# A helical minibinder for an EVE domain-containing protein

The target was an EVE domain-containing protein from the Patescibacteria group.

Target sequence: MVDLGLTCLDGIYKQFQNKVWAEKLLKEEGIEFETRWGKAIGIETGNDEVVHTGQKQGYVLVVRKDPKKGYVRIKSLPDPKMNLTRLAEVLKKTDPEATWFLHASKHMILNGSTKNPKMKSTRLSLGEIIEVIKEC

Starting binder sequence: QHSMSSSELKEQLANALYEAKWYFRDENWENTFDRQIEIEMRAESGEGGGEAKEELEEFEAEQEAAEAAFDLLYLFLILLVLA

Predicted complex (target, then binder):
Amino acid sequence: MVDLGLTCLDGIYKQFQNKVWAEKLLKEEGIEFETRWGKAIGIETGNDEVVHTGQKQGYVLVVRKDPKKGYVRIKSLPDPKMNLTRLAEVLKKTDPEATWFLHASKHMILNGSTKNPKMKSTRLSLGEIIEVIKEC
Amino acid sequence: QHSMSSSELKEQLANALYEAKWYFRDENWENTFDRQIEIEMRAESGEGGGEAKEELEEFEAEQEAAEAAFDLLYLFLILLVLA
Repeated sequence: MVDLGLTCLDGIYKQFQNKVWAEKLLKEEGIEFETRWGKAIGIETGNDEVVHTGQKQGYVLVVRKDPKKGYVRIKSLPDPKMNLTRLAEVLKKTDPEATWFLHASKHMILNGSTKNPKMKSTRLSLGEIIEVIKEC
Repeated sequence: QHSMSSSELKEQLANALYEAKWYFRDENWENTFDRQIEIEMRAESGEGGGEAKEELEEFEAEQEAAEAAFDLLYLFLILLVLA
């Protein structure tokens, strides 16, 4: 039991270093907003750890927009009551020329990916995406 | 010398198990999203729309089963820790 936990802790330790940086980014650059599910946060950054860090800080939804590529990730808590289907539909109507995918779990939306070059990045700013979420 | 009580050890293990459950679910979502996108893009290109729909249904069933398995494993491990 303890030896297995120490192996898991090595992985957690490496993520802890990235998490400290993500916590600073969320505090300094995060945009808090209210949704019908609760308090959410949006941030423009290349740091992938902000999503998990934001959720651990109590945000029900985290929006990350990559400042260089414009790619957007939206993740909700893995709460069965949260479902991003309507949000994905509204985003597709708001920016129909961009490629929006809703993960089958209904807890993650993606716009843009280097792994899928046919995906078209959104022209919406982080602020515009936040306003769409607030209206849902 | 500081030693952890049984209750403090159980709490630390439960927190670690919750973190592990969250990590595995998130990894599964990230690892499978590209496959979902490929299936959906094939449907948009017009190649076998009914076949792509069937593949998407199978993918969604696999995701639901994976979510249930993560939840059951977590519950099982928590009960072991608390026993």

All structures and changes in binding described here came from prediction, not from measurement.

## The middle of the binder's first helix

Design 1 introduced W29->E + I37->M into the starting binder, which served as the baseline. Predicted affinity decreased. Neither sequence could be placed reliably on the target, so no contact explained the difference.

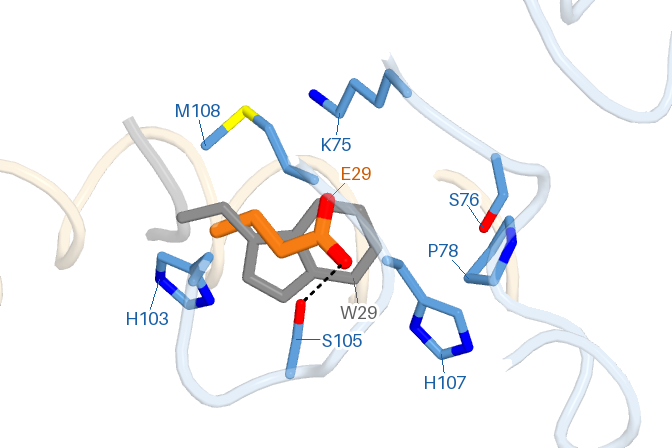
W29->E near target K75, H103, S105 and M108, with the old side chain in gray, the new one in orange and target residues in blue. Here and below, any dashes link polar atoms that lie close in one sampled model; a bond that most other predictions lack is treated as absent in the text.

Design 2, Q36->E + E40->Q, also reduced predicted binding. It moved a negative charge one turn along helix 1, but the binding position remained uncertain and offered no explanation.

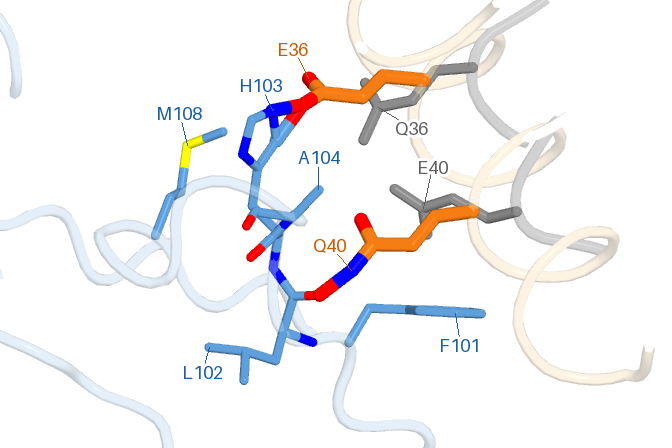
Q36->E + E40->Q beside target F101, L102, H103, A104 and M108.

With R25->H + A66->V in design 3, predicted affinity increased greatly. A defined complex emerged, with binder H25 against P78 in a target loop. A compact ring may have suited the proline better than a long, charged arginine. Binder V66, in helix 2, made no lasting contact, though an indirect contribution remained possible. This design became the baseline.

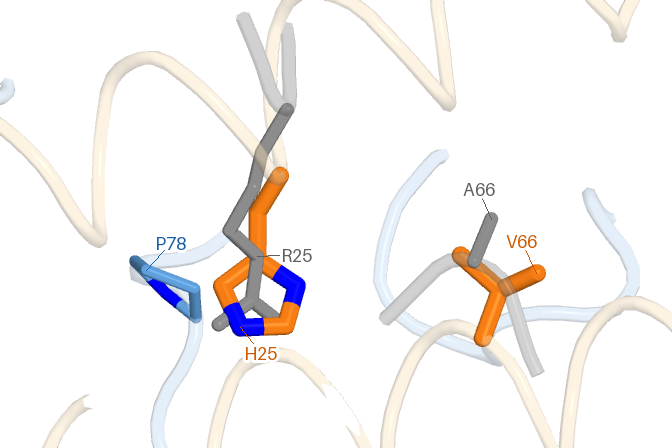
R25->H + A66->V, shown with target P78.

Design 4 carried W29->K + D34->T and was predicted to be very harmful. In the baseline, binder W29 lay against target K75, P78, H103, S105 and H107 and hydrogen-bonded to S105, while binder D34 formed a salt bridge with target K115. The mutations removed a broad ring and an acid, and put a positive charge near target K75. No reliable binding position remained.

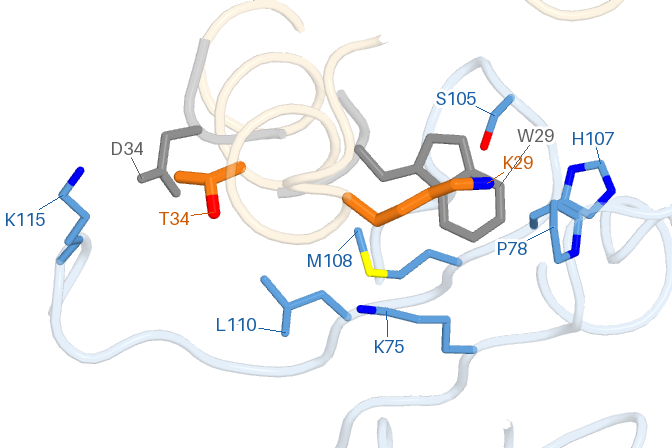
W29->K + D34->T amid target K75, P78, S105, H107 and K115.

## The side facing the target's helix and P78

In design 5, E19->D + E60->K improved predicted binding. The shorter acid at binder position 19 gave up a faint contact with target K56, and position 60 only grazed target A104 before and after, so neither explained the gain. Elsewhere, binder Y18 gained a hydrogen bond to target D79, and binder W29 and Q36 reached target M108 and F101, respectively, while binder F33 and M41 lost some packing. Both mutations entered the baseline.

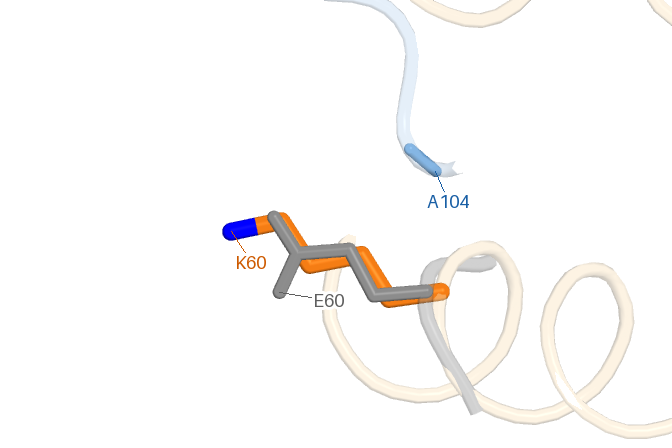
E60->K beside target A104.

Predicted affinity was much lower for design 6, K21->F + H25->I. Binder K21 had hydrogen-bonded to the backbone of target P78, and binder H25 had rested on the same proline. Neither replacement kept a steady contact, and binder W29 lost its hydrogen bond to target S105. Despite some new contacts elsewhere, hydrophobic bulk seemed a poor substitute for these specific interactions.

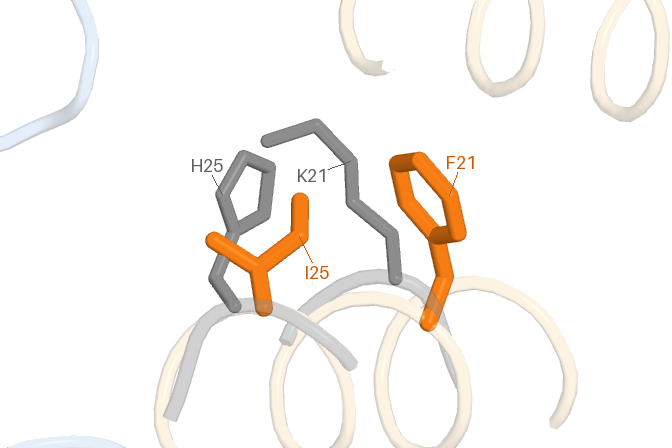
The binder side chains changed by K21->F + H25->I.

Design 7 combined D26->L + F33->W + Q63->D, which were predicted to diminish binding sharply. The complex became uncertain. Leucine could not reproduce binder D26's salt bridge to target K75 or its hydrogen bond to target H52. Tryptophan may have been too large where binder F33 met the target's strand residues M108 and L110, and aspartate had less reach than binder Q63, which had touched target H103 and A104.

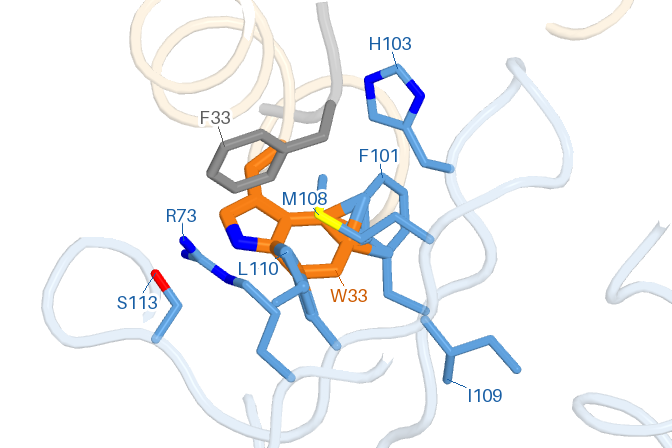
F33->W among target F101, H103, M108 and L110.

For design 8, W22->H + D34->E, predicted binding was greatly reduced. Binder W22 had covered target H52, Q55, K56 and P78 and hydrogen-bonded to Q55. The smaller histidine kept only the packing with Q55 and P78. Binder E34 hydrogen-bonded to target S113 but lost the aspartate's salt bridge to target K115 and hydrogen bond to target N116. Preserving the charge had not preserved the geometry.

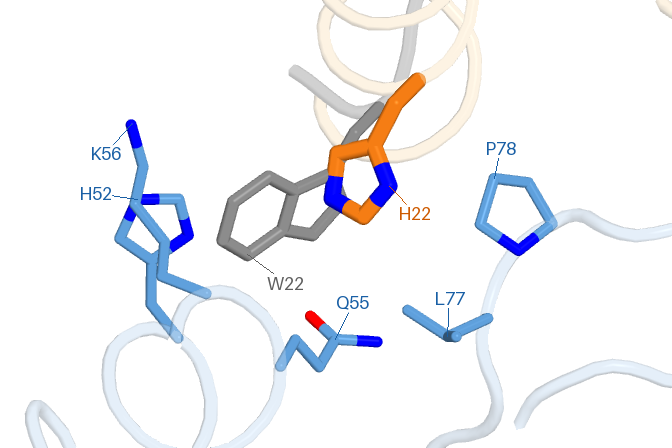
W22->H beside target H52, Q55, K56, L77 and P78.

## The patch around target F101 and its polar neighbors

Design 9, Y18->S + Y23->H + I37->L, showed a large decrease in predicted affinity and no dependable placement. Serine was probably too short to replace binder Y18's hydrogen bond to target D79, whereas binder Y23 had only brushed target H52 and K56. Leucine altered the branching at binder position 37, which had fitted against target F101, N116 and M119. The individual effects could not be separated.

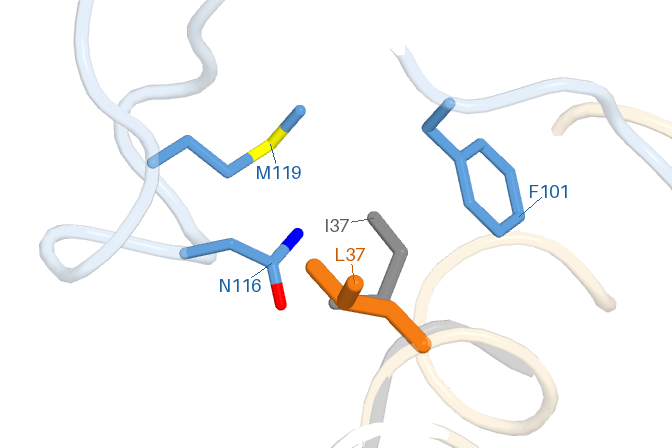
I37->L facing target F101, N116 and M119.

The mutations K21->D + W29->E + D34->F in design 10 were predicted to be very harmful. They removed the binder lysine that bonded to the backbone of target P78, the tryptophan spanning the surface around target S105, and the acid paired with target K115. Losing these widely spaced interactions together plausibly explained why the model no longer settled on a complex.

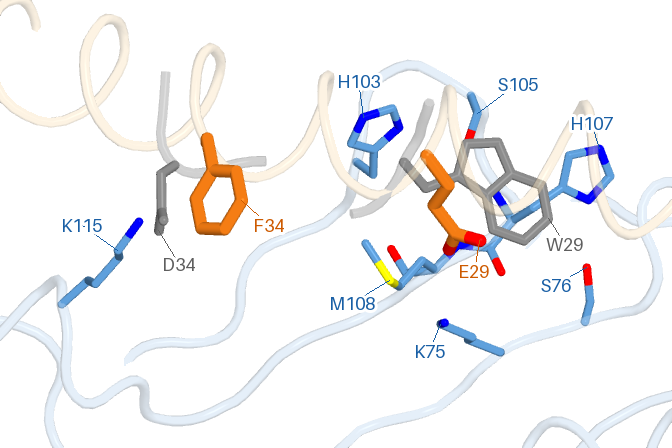
W29->E + D34->F near target K75, H103, S105, M108 and K115.

In design 11, D26->F + I37->V lowered predicted affinity steeply and again left the placement unresolved. As in design 7, a nonpolar residue replaced the binder acid serving target H52 and K75, suggesting that this site favored a charged partner. Valine also offered less surface to target F101, N116 and M119.

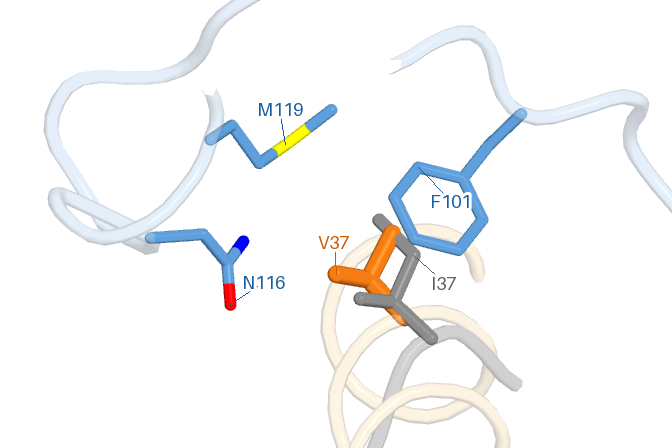
I37->V beside target F101, N116 and M119.

Predicted binding fell far below the baseline in design 12, I37->M + M41->Q. Binder M37 retained target F101 and M119 but not N116, and the polar Q41 lost the contact that methionine had made with target K118. Farther along the helix, binder Y18 and K21 lost their hydrogen bonds, hinting that the whole helix sat differently.

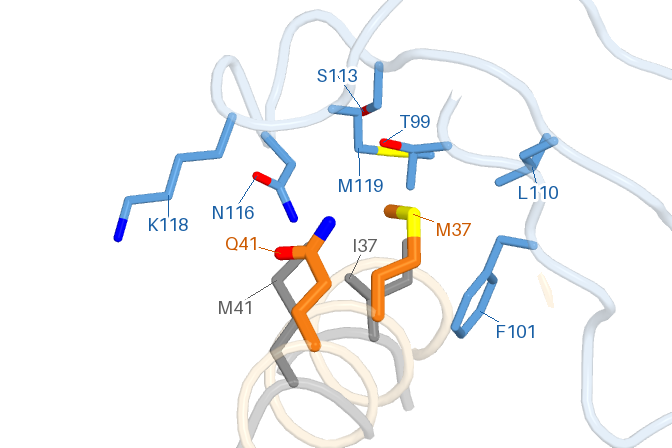
I37->M + M41->Q near target F101, N116, K118 and M119.

Design 13 introduced E30->L + T32->V + F33->Q and was predicted to diminish binding severely, with no well-defined complex. Binder E30 had formed salt bridges with target R73 and K75, and binder T32 a hydrogen bond with target H103. Their nonpolar replacements could do neither. Conversely, a polar amide replaced the binder ring lying on target M108 and L110, so each mutation appeared mismatched to its surroundings.

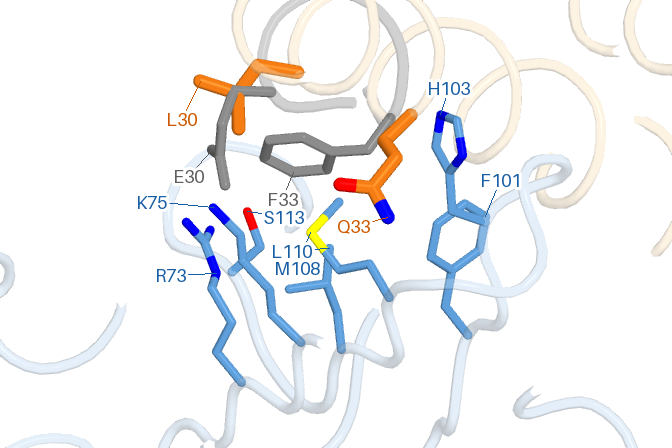
E30->L + F33->Q near target R73, K75, M108 and L110.

## The aromatic face of the first helix

Design 14 carried Y18->F + I37->M + L72->A, and predicted affinity increased. Lacking a hydroxyl, binder F18 gave up the hydrogen bond to target D79 and instead nestled against target Q55, K56 and L77. Binder D19 gained a hydrogen bond to target H52 and a salt bridge to target K56, although binder D34 lost its salt bridge to target K115.

Binder M37 kept isoleucine's partners, and position 72 had no persistent target contact in either form. The new fit along the target's helix was a plausible source of the gain, but no mutation was isolated. All three passed into the baseline.

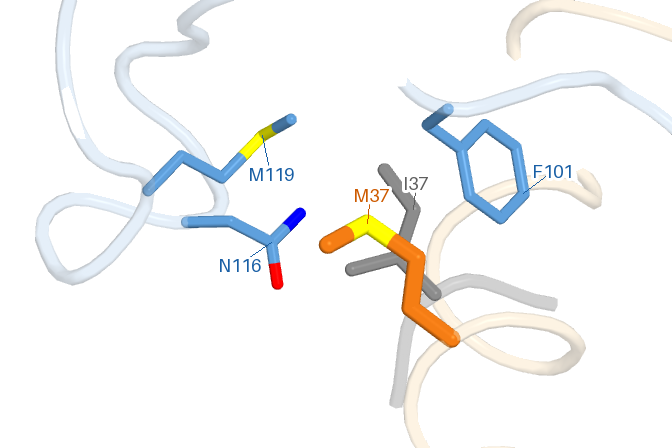
I37->M against target F101, N116 and M119.

Predicted affinity was far lower with W22->Y + F33->A in design 15. Binder W22 had covered target V51, H52 and Q55, whereas tyrosine rested only on target P78. Binder F33 had contacted target F101, M108, L110, S113 and K115, a surface that alanine's methyl group scarcely reached. Binder F18 also lost its packing, consistent with a broadly loosened interface.

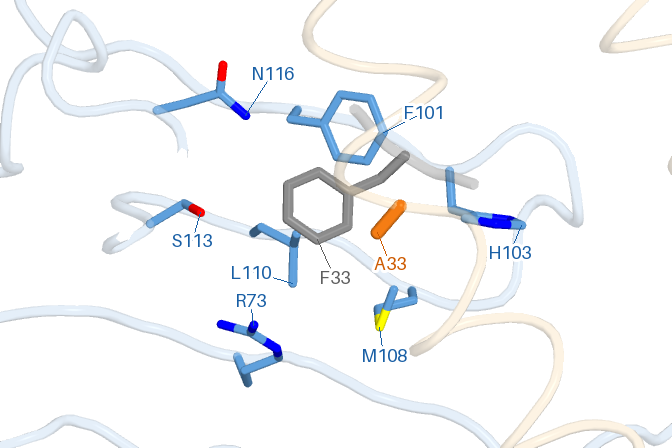
F33->A facing target F101, H103, M108, L110 and S113.

Design 16, W22->Y + N28->Y, greatly reduced predicted binding and could not be positioned with confidence. Binder N28 had only skimmed target H103, so the tryptophan's packing and hydrogen bond to target Q55 were the more obvious losses. Crowding by the new ring at position 28 could not be excluded.

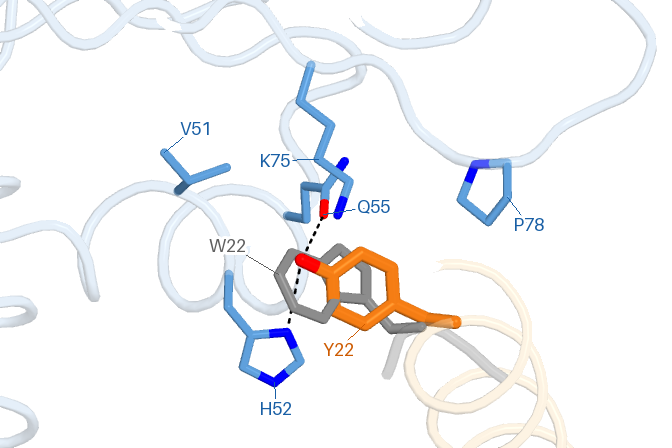
W22->Y near target V51, H52, Q55, K75 and P78.

With N15->G + W29->E in design 17, predicted affinity decreased. Binder E29 formed a salt bridge with target K75 and kept the hydrogen bond to target S105, but no longer covered target P78 or H107. Binder E30 meanwhile lost its own salt bridge to K75, so the new acid may merely have displaced an existing partner. Binder position 15 still grazed target K56, although glycine could have destabilized the helix.

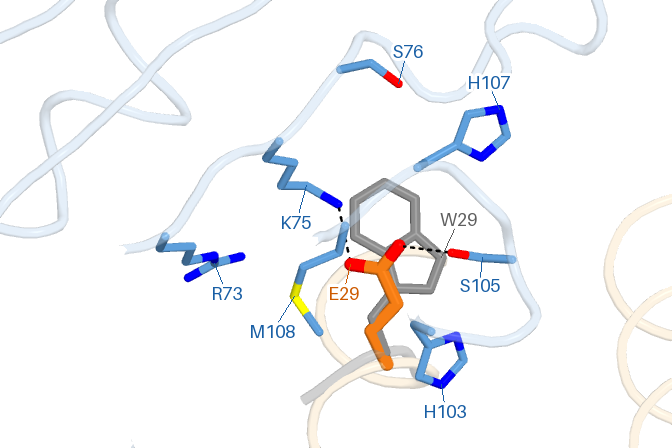
W29->E among target R73, K75, H103, S105 and M108.

The pair W22->Y + D71->N in design 18 was predicted to be strongly harmful. Binder Y22 kept target H52 and the hydrogen bond to target Q55, and added target P78, but lost target V51. Binder F18 also came away from target Q55 and K56. Position 71 touched target P80 with either side chain, which pointed tentatively to the smaller ring at position 22.

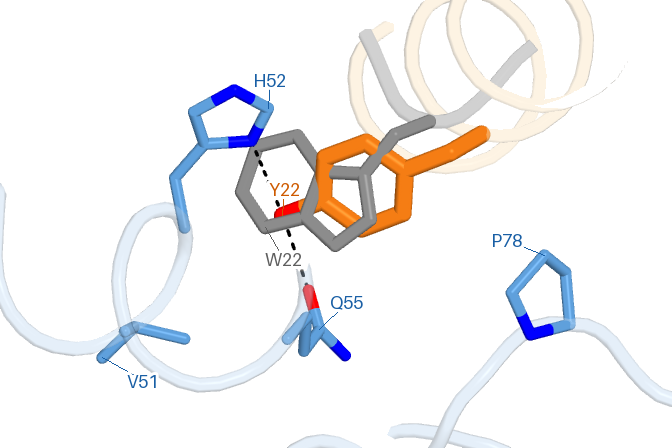
W22->Y beside target V51, H52, Q55 and P78.

Design 19, W22->Y + E27->S, produced a large drop in predicted affinity. Binder Y22 touched target H52 and Q55 but lacked both the V51 contact and the hydrogen bond, and binder D71 left target P80. Binder position 27 had no steady contact before or after. The recurrence of large losses with different accompanying mutations suggested that tyrosine could not stand in for W22.

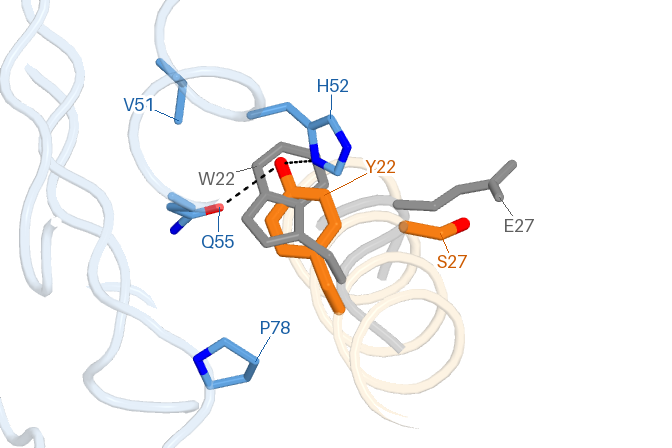
W22->Y + E27->S, shown with target V51, H52, Q55 and P78.

## The complete interface

Design 14 was the best overall, with a confidently modelled interface and much higher predicted affinity than the starting binder. It contained Y18->F + E19->D + R25->H + I37->M + E60->K + A66->V + L72->A.

Final binder sequence: QHSMSSSELKEQLANALFDAKWYFHDENWENTFDRQMEIEMRAESGEGGGEAKEELEEFKAEQEAVEAAFDALYLFLILLVLA

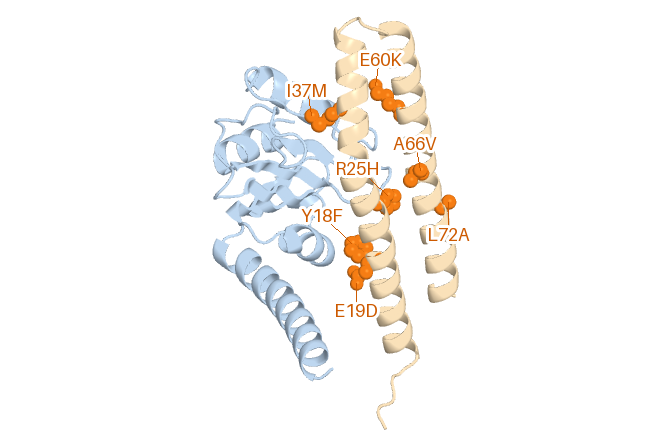
The final complex, with the target in pale blue, the binder in pale orange and side chains that differ from the start as orange spheres.

The predictions favored an interface carried by large nonpolar side chains along binder helix 1. Tryptophan at position 22 covered target V51, H52 and Q55, and tryptophan at 29 spanned the surface from target P78 to M108. Phenylalanine suited position 18, against target L77, and position 33, against target F101, M108 and L110. Methionine or isoleucine at 37 reached target F101 and M119.

Polar partners were favored around these groups: binder D19 for target H52 and K56, binder D26 and E30 for the basic patch of target R73 and K75, and binder D34 beside target K115. Binder K21 and H25 held target P78, while binder T32 and Q36 hydrogen-bonded to the loop around target H103. Helix 2 added packing through binder F59, Q63, E67 and D71.

The predictions argued against smaller rings at binder position 22, charged residues at 29, departures from phenylalanine at 33, and nonpolar replacements for the acids at 26, 30 and 34. Because every design changed several residues, these preferences remained inferences, best supported for the two tryptophans.